Student: The target is a DUF2202 domain-containing protein from Pseudomonadota, with this sequence: MKESTMFAKPLSAFSLALALAVSAPLHAASVSATAKTTLSSLSTAEKSDLLFMREEEKLARDVYLTLYETWGLPVFSNIASSEQSHMDAVLKLLRTYRLTDPAAGKAIGEFSNSDLQSLYGTLMEKGRLSALNALQVGGIIEETDMRDLVAAIERADNADLDSTYENLLCGSRNHLRAFASTIESMTRQPYTAQVIAQDEVDAIVSSPQEKCGDR

The starting design is a 66-residue minibinder: QERPMTREEFEELWREFQQLAERAVNGEPLSAAEKERMQSLFDQLKRARRDQGFGEGDFDFLFFFW

Predicted complex (target, then binder):
């Protein structure tokens, strides 16, 4: 996971701060000094991740809308609405970086990425077996989304990407809490991790809901 | 909405919601009317939690919005 920017380290205590003190002008503006943001091109990895995340958020929305129609559990409709917001946040980044939206013109359950197309099919097969399996599919999706967002953050060198991905990651933690708590409340059985480490899931599920970004 | 929900009303709606949800999770298909009722209950419970604080802590997993 990427930890810091080039401005993370303050000046040495013995530096010239003395006299000029440091008139540390700056910087305003800045988010960082060399850091004047230019909307420069993204790396190949950043482009690939952004395109992938657009469709992964669509995958979540599409699965949850369809499972809502199948089983009627309001947790699916509620989270599907959140996934639309996540999709919109990623679309804003695609537009900022002038990338073609891979989801443009796609129906529910249709994807440009063939791995996500296959995953949709697998998840829907499982989620249609029972309402409990549908809730477990919700857990799979959110754990997968968190894993992929963590990796995308590691590869990102742009503050707007990092900020958006961190907000989506926060939202996915809340969604995982909702699915896990629903399963535990209604079956009296603990939620078991399906994608990421069990101790990581346990820490999330046992902690309170978060406010993501400005929410 | 028109007037605040009483705690007794909240608890009654919550029990009905749980019964429907538990039936679905335990393998019983719900009718279209039952699905609509479950959604209506959820919306009322969500509003009561938001506006009156009912269910905070115990039901937070139902009432997030991001």
């Amino acid at each position: 996971m990427k930890e810091s920017t080039m401005f993370a380290k303050p000046l040495s205590a013995f530096s010239l701060a003395l006299a000029l003190a440091v008139s540390a002008p700056l910087h305003a503006a800045s988010v960082s000094a060399t850091a004047k943001t230019t909307l420069s091109s993204l790396s190949t990895a950043e482009k690939s991740d952004l395109l992938f995340m657009r469709e992964e958020e669509k995958l979540a929305r599409d699965v949850y809308l369809t499972l809502y129609e199948t089983w009627g559990l309001p947790v699916f409709s509620n989270i599907a609405s959140s996934e639309q917001s996540h999709m919109d946040a990623v679309l804003k980044l695609l537009r900022t970086y002038r990338l073609t939206d891979p989801a443009a013109g796609k129906a529910i359950g249709e994807f440009s990425n063939s791995d996500l197309q296959s995953l949709y099919g697998t998840l829907m097969e499982k989620g249609r077996l029972s309402a409990l399996n549908a809730l477990q599919v919700g857990g799979i999706i959110e754990e997968t989304d968190m894993r992929d967002l963590v990796a995308a953050i590691e590869r990102a060198d742009n503050a707007d990407l990092d900020s958006t991905y961190e907000n989506l990651l926060c939202g996915s933690r809340n969604h995982l809490r909702a699915f896990a708590s629903t399963i535990e409340s209604m079956t009296r059985q603990p939620y078991t991790a399906q994608v990421i480490a069990q101790d990581e899931v346990d820490a999330i599920v046992s902690s309170p809901q978060e406010k993501c970004g400005d929410r | 909405q028109e007037r605040p929900m009483t705690r007794e009303e909240f608890e009654e709606l919550w029990r009905e919601f749980q019964q429907l949800a538990e039936r679905a999770v335990n393998g019983e298909p719900l009718s279209a009317a039952e699905k609509e009722r479950m959604q209506s209950l959820f919306d009322q419970l969500k509003r009561a939690r938001r506006d009156q604080g009912f269910g905070e802590g115990d039901f937070d997993f139902l009432f997030f919005f991001w």

Where does it sit?

Tutor: On a mostly helical surface that includes the target's Y68 to I79, L132, and H175 to M186. The binder meets it with two helices and an aromatic C-terminal tail. Every structure here is predicted, and every binding outcome is inferred from those structures rather than measured. Each step alters the working design, the best one so far.

Student: The first substitution is F65→D, in the tail, where the phenylalanine only grazes the target's S82 and R215. What happens?

Tutor: Predicted binding is greatly improved, and D65 is kept. Its backbone hydrogen-bonds to R215, while binder Q18, F61 and F63 gain contacts with target S185, A178 and Q209, respectively. An acid near an arginine plausibly suits this spot better than an underused hydrophobic ring.

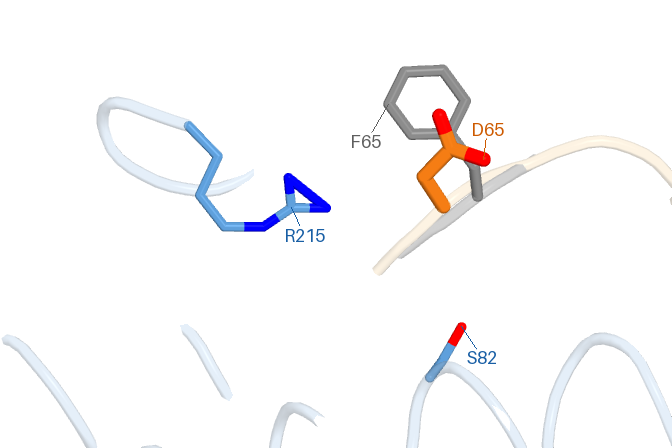
F65→D beside S82 and R215, with the old side chain gray, the new one orange and target residues blue. Only one of the repeated predictions is pictured each time, with dashes for its possible hydrogen bonds; the description keeps to bonds found in a majority of the models.

Student: What about F63→Y? This tail residue hydrogen-bonds through its backbone to the target's Q209.

Tutor: The predicted effect is negative, so F63 stays. Tyrosine keeps the bond and also rests against Q209, but binder D60 loses its contact with that residue. The exchange seems to be a poor one.

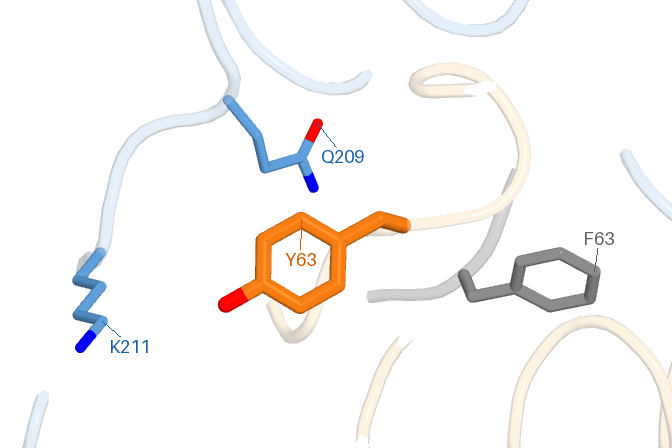
F63→Y with the target's Q209 and K211.

Student: Its neighbour F64 lies against the target's I79, H175 and A178. How does F64→Y fare?

Tutor: It is much less likely to bind, by the model, and is dropped. No reliable placement of the binder emerges. Perhaps, with the tail arranged this way, the partly nonpolar patch has no room or partner for a hydroxyl.

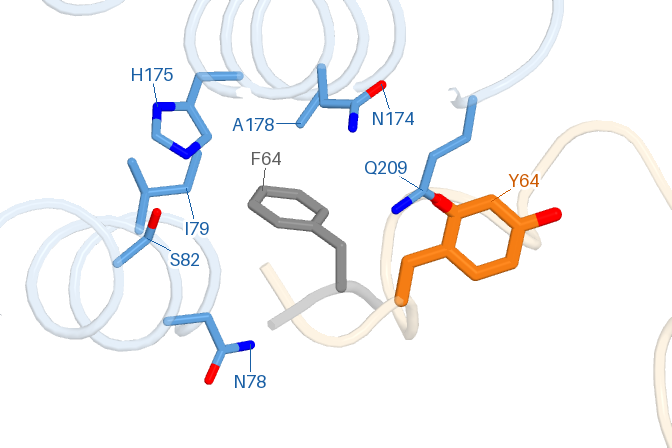
F64→Y amid target residues including I79, H175 and A178.

Student: Next come M38→E and D60→T together. M38, in the second helix, touches target L73 and P74, while D60, in the tail, touches target Q209.

Tutor: Predicted binding is sharply reduced, and neither is kept. The pose is too uncertain to read contacts from. A charge against leucine and proline could be costly, but that cannot be separated from the loss of the aspartate.

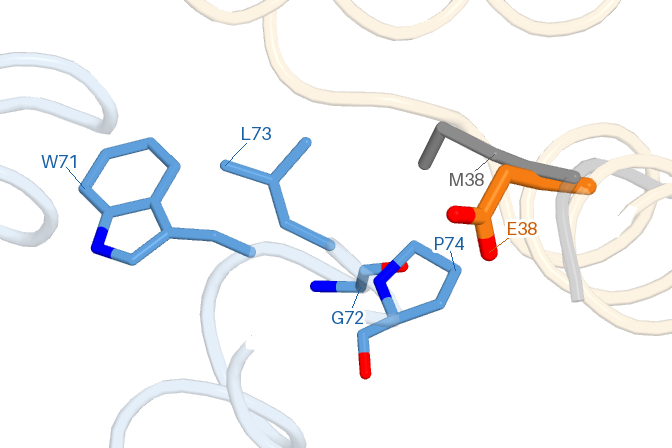
M38→E, laid onto the earlier design's pose, near the target's W71, G72, L73 and P74.

Student: P29, in the loop between the binder's helices, has no consistent contact with the target. What does P29→L do?

Tutor: It is superior by the score, so L29 joins the working design. The leucine just brushes the target's W71. That small hydrophobic contact may help, as may freeing the loop from proline's backbone constraint.

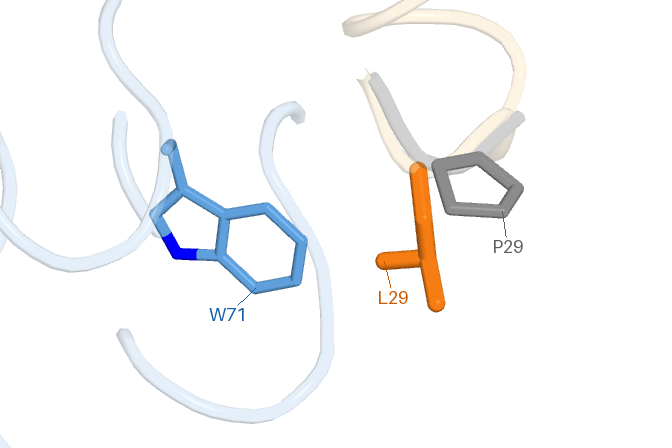
P29→L beside the target's W71.

Student: Now M38→V is paired with F64→Y. M38 meets target G72, L73 and P74. F64 meets target I79, H175 and A178, with a backbone hydrogen bond to N78.

Tutor: The predicted effect is strongly negative, and both are discarded. Again the binder cannot be placed with confidence. Since F64→Y alone has a similar effect, this says little about valine.

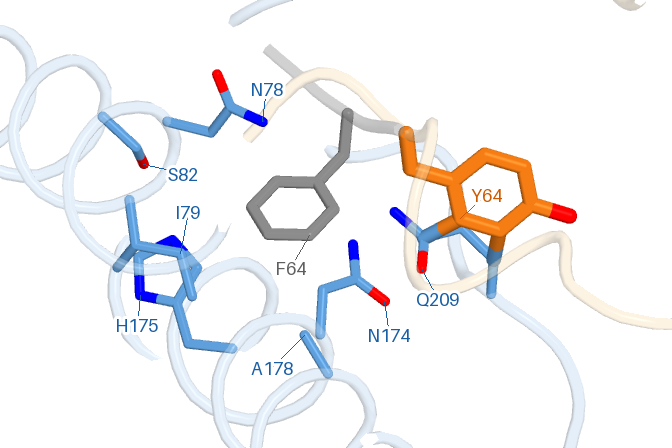
F64→Y with target residues including N78, I79, H175 and A178.

Student: And F64→Y with F42→Y? F64 has those same partners, and F42, in the second helix, leans on the target's P74 and N78.

Tutor: The pair is far inferior by the score and is not kept. Y42 retains both contacts and adds a hydrogen bond to N78. Y64, however, gives up I79, H175 and A178 for target Q209. Losing that packing is a likely cost, though this step isolates neither substitution.

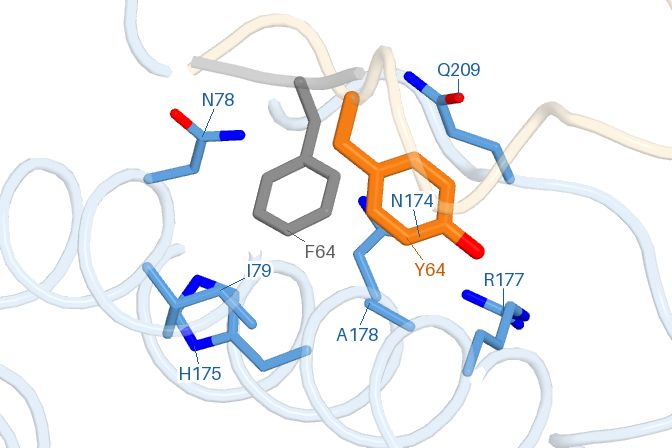
F64→Y with target residues including I79, H175, A178 and Q209.

Student: R15→E reverses a charge in the first helix, at a position with no lasting target contact. Does it matter?

Tutor: Predicted binding is reduced, so R15 remains. Glutamate makes no lasting contact either, which leaves the result unexplained by the interface.

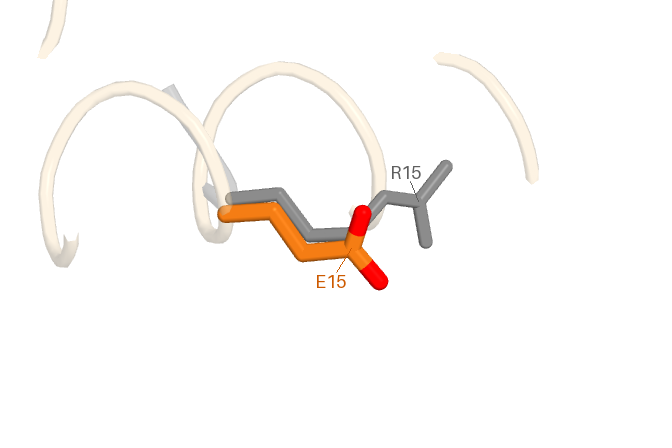
R15→E, with no target residue close enough to be drawn.

Student: How about A21→Y with F42→N? A21, in the first helix, touches target M186, and F42 still lies on P74 and N78.

Tutor: That variant is far less likely to bind, by the model, and is set aside. Y21 reaches target L73 and hydrogen-bonds to T182, while N42 touches P74 and hydrogen-bonds to N78. But the binder shifts, losing its V25 contact with target L132 and its K35 contact with target W71. The new polar bonds may not repay the disturbed packing, and either substitution could be responsible.

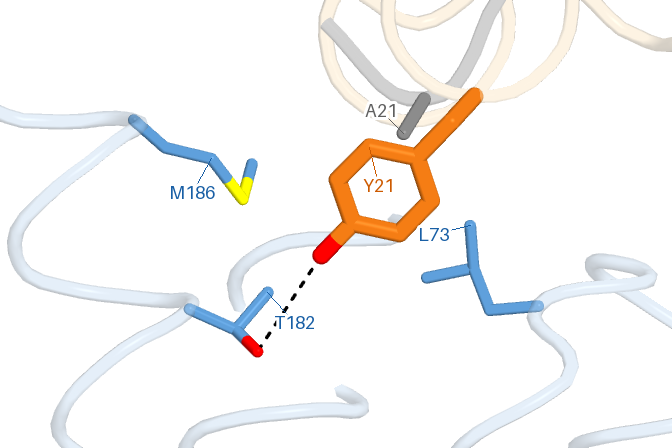
A21→Y near the target's L73, T182 and M186.

Student: The next step combines V25→I and F42→Y. V25, in the first helix, sits against target L73, L132, L135 and M186, and F42 against P74 and N78.

Tutor: Predicted binding is improved, and both are carried forward. The binder repositions, with I25 against target A131, L132 and M186, and Y42 on P74 and hydrogen-bonded to N78. Binder A24 also gains a backbone-to-backbone hydrogen bond with A131. The new seating may explain the gain, but the credit belongs to the pair.

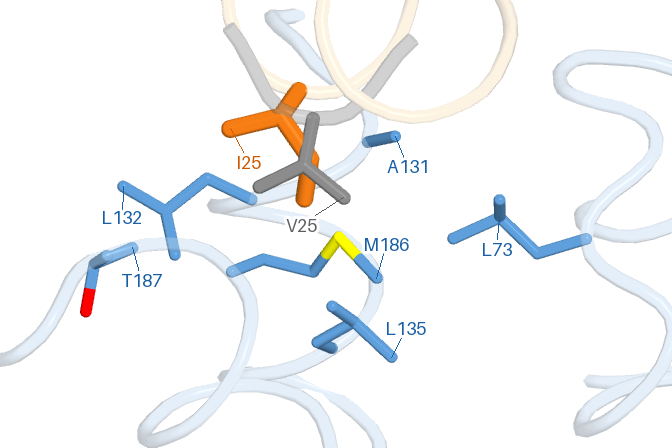
V25→I among target residues including A131, L132, L135 and M186.

Student: With I25 now on A131, L132 and M186, what follows from I25→T?

Tutor: A large negative predicted effect, so isoleucine stays. Threonine holds only M186, and the bond from binder A24 to target A131 disappears. A smaller, polar side chain probably fits this hydrophobic patch poorly.

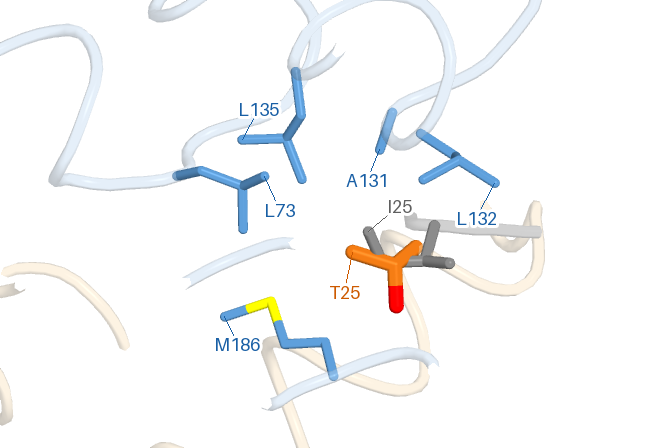
I25→T with target residues including A131, L132 and M186.

Student: Then M38→V, F64→Y and W66→Y arrive together. In the working design, M38 touches target G72 and L73, and F64 now touches R177, A178 and Q209. The binder's terminal W66 lies on target N78, I79, N174, H175 and A178, its backbone hydrogen-bonded to R215.

Tutor: The combination is superior by the score, and all three are kept. V38 contacts target P74, Y64 contacts Q209, and Y66 covers I79, N174, H175 and A178. Notice that position 66 has already taken over the I79 and H175 patch from position 64 before this step. That, or the smaller ring at 66, may be why Y64 is now tolerated, though no single substitution can be credited.

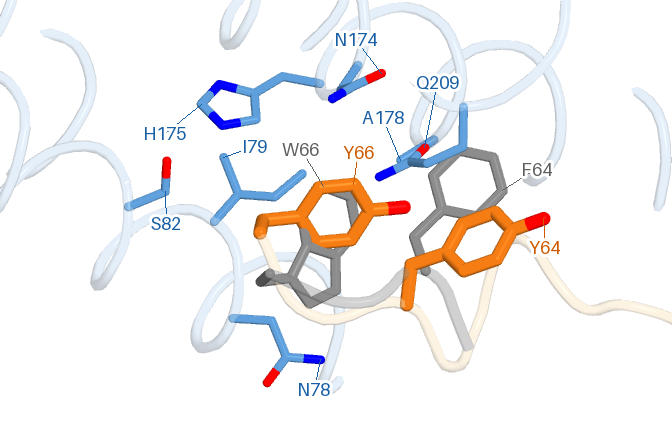
W66→Y and F64→Y with target residues including I79, N174, H175, A178 and Q209.

Student: What does I25→W do, where isoleucine rests on the target's A131, L132 and M186?

Tutor: Predicted binding is reduced, and I25 is retained. Like threonine, tryptophan keeps only M186 and costs binder A24 its backbone bond. Hydrophobicity alone seems insufficient here, since the shape must fit too.

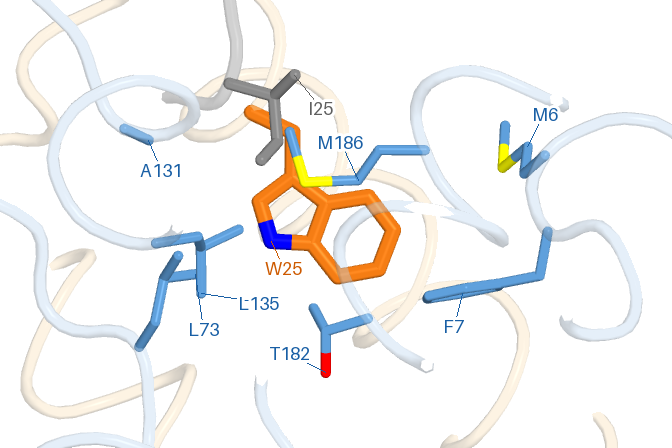
I25→W with target residues including L73, A131, L135 and M186.

Student: Consider K35→L with Y66→F. K35, in the second helix, hydrogen-bonds to the backbone of target E69 and lies along W71 and G72. Y66 covers target I79, N174, H175 and A178.

Tutor: By the model, this variant is less likely to bind, so neither is adopted. L35 only skims the lysine's partners, and binder V38 loses target P74. F66 keeps the tyrosine's contacts and adds N78. The lost lysine interactions are the more obvious suspect, but the missing hydroxyl could also matter.

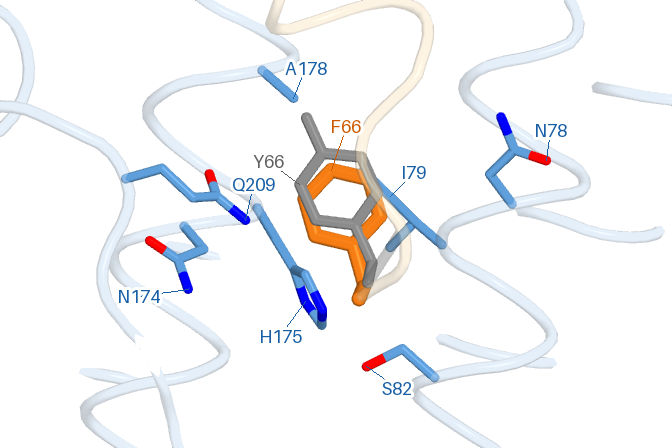
Y66→F with target residues including N78, I79, N174, H175 and A178.

Student: And K35→R alone, starting from those same contacts with E69, W71 and G72?

Tutor: Predicted binding is greatly reduced, so lysine stays. Arginine preserves those contacts, yet binder A24 loses its bond to target A131. The bulkier group might nudge the binder, but the local contacts do not explain so large a drop.

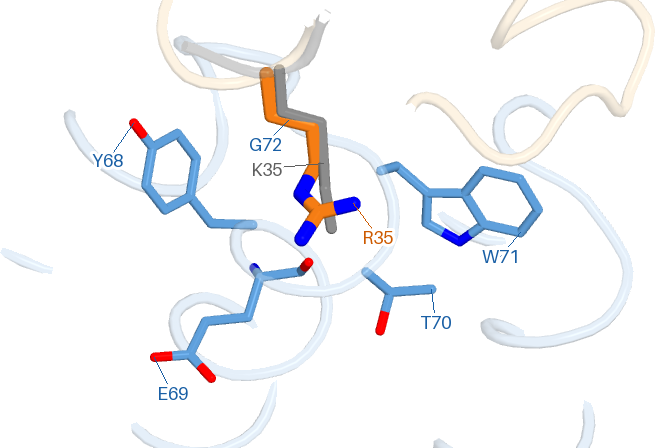
K35→R beside the target's Y68, E69, T70, W71 and G72.

Student: One helical turn along, Q39 hydrogen-bonds to target Y68 and touches P74. What about Q39→I?

Tutor: It is far inferior by the score, and Q39 remains. Isoleucine touches Y68, but its side chain cannot hydrogen-bond, and the P74 contact is gone. Glutamine's reach and polar tip probably both count.

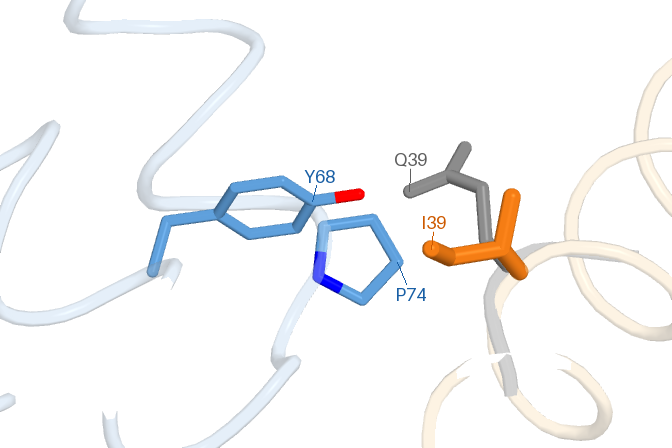
Q39→I with the target's Y68 and P74.

Student: F17, in the first helix, also rests on the target's P74. How does F17→Y turn out?

Tutor: Predicted binding is essentially unchanged, and the working design keeps F17. Tyrosine makes the same contact, suggesting that the ring does the work and the hydroxyl adds little.

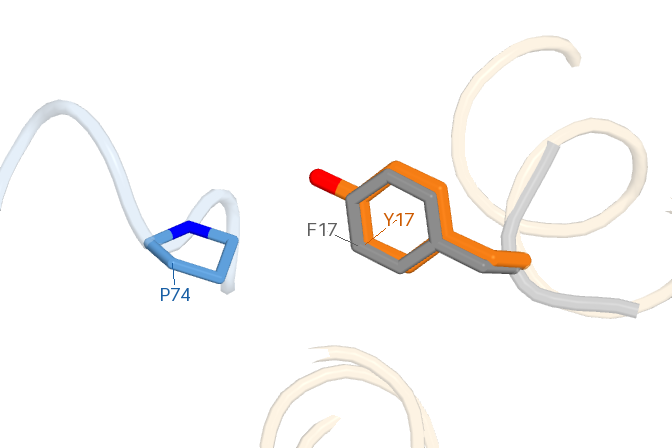
F17→Y beside the target's P74.

Student: Which design is best overall?

Tutor: The one carrying V25→I, P29→L, M38→V, F42→Y, F64→Y, F65→D and W66→Y: QERPMTREEFEELWREFQQLAERAINGELLSAAEKERVQSLYDQLKRARRDQGFGEGDFDFLFYDY

Its predicted binding is greatly improved over the start, and its interface is modelled with confidence.

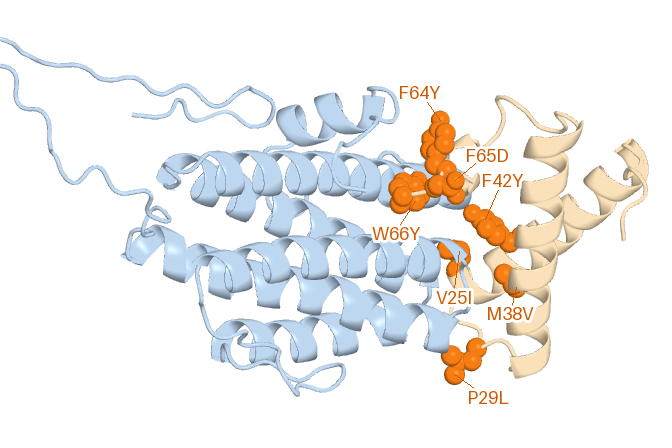
The whole final complex, with the target pale blue, the binder pale orange and side chains that differ from the start as orange spheres.

Student: So what does this target want from a binder?

Tutor: The predictions favor a medium-sized aliphatic residue at binder position 25, against target A131, L132 and M186, with binder A24 close enough for a backbone bond. Around target P74, they favor rings at 17 and 42, with Y42 bonding to target N78, and glutamine at 39 bonding to target Y68. Leucine at 29 and lysine at 35 suit the surface around target W71.

In the tail, they favor aspartate at 65, F61 against target S181, T182 and S185, and an aromatic ring on target I79, H175 and A178, finally supplied by Y66.

They disfavor threonine or tryptophan at 25, arginine at 35, isoleucine at 39, glutamate at 15 and tyrosine at 63. Tyrosine at 64 fares badly while that position serves the I79 patch, yet is accepted in a later combination, so a substitution is best judged together with its neighbours and the pose.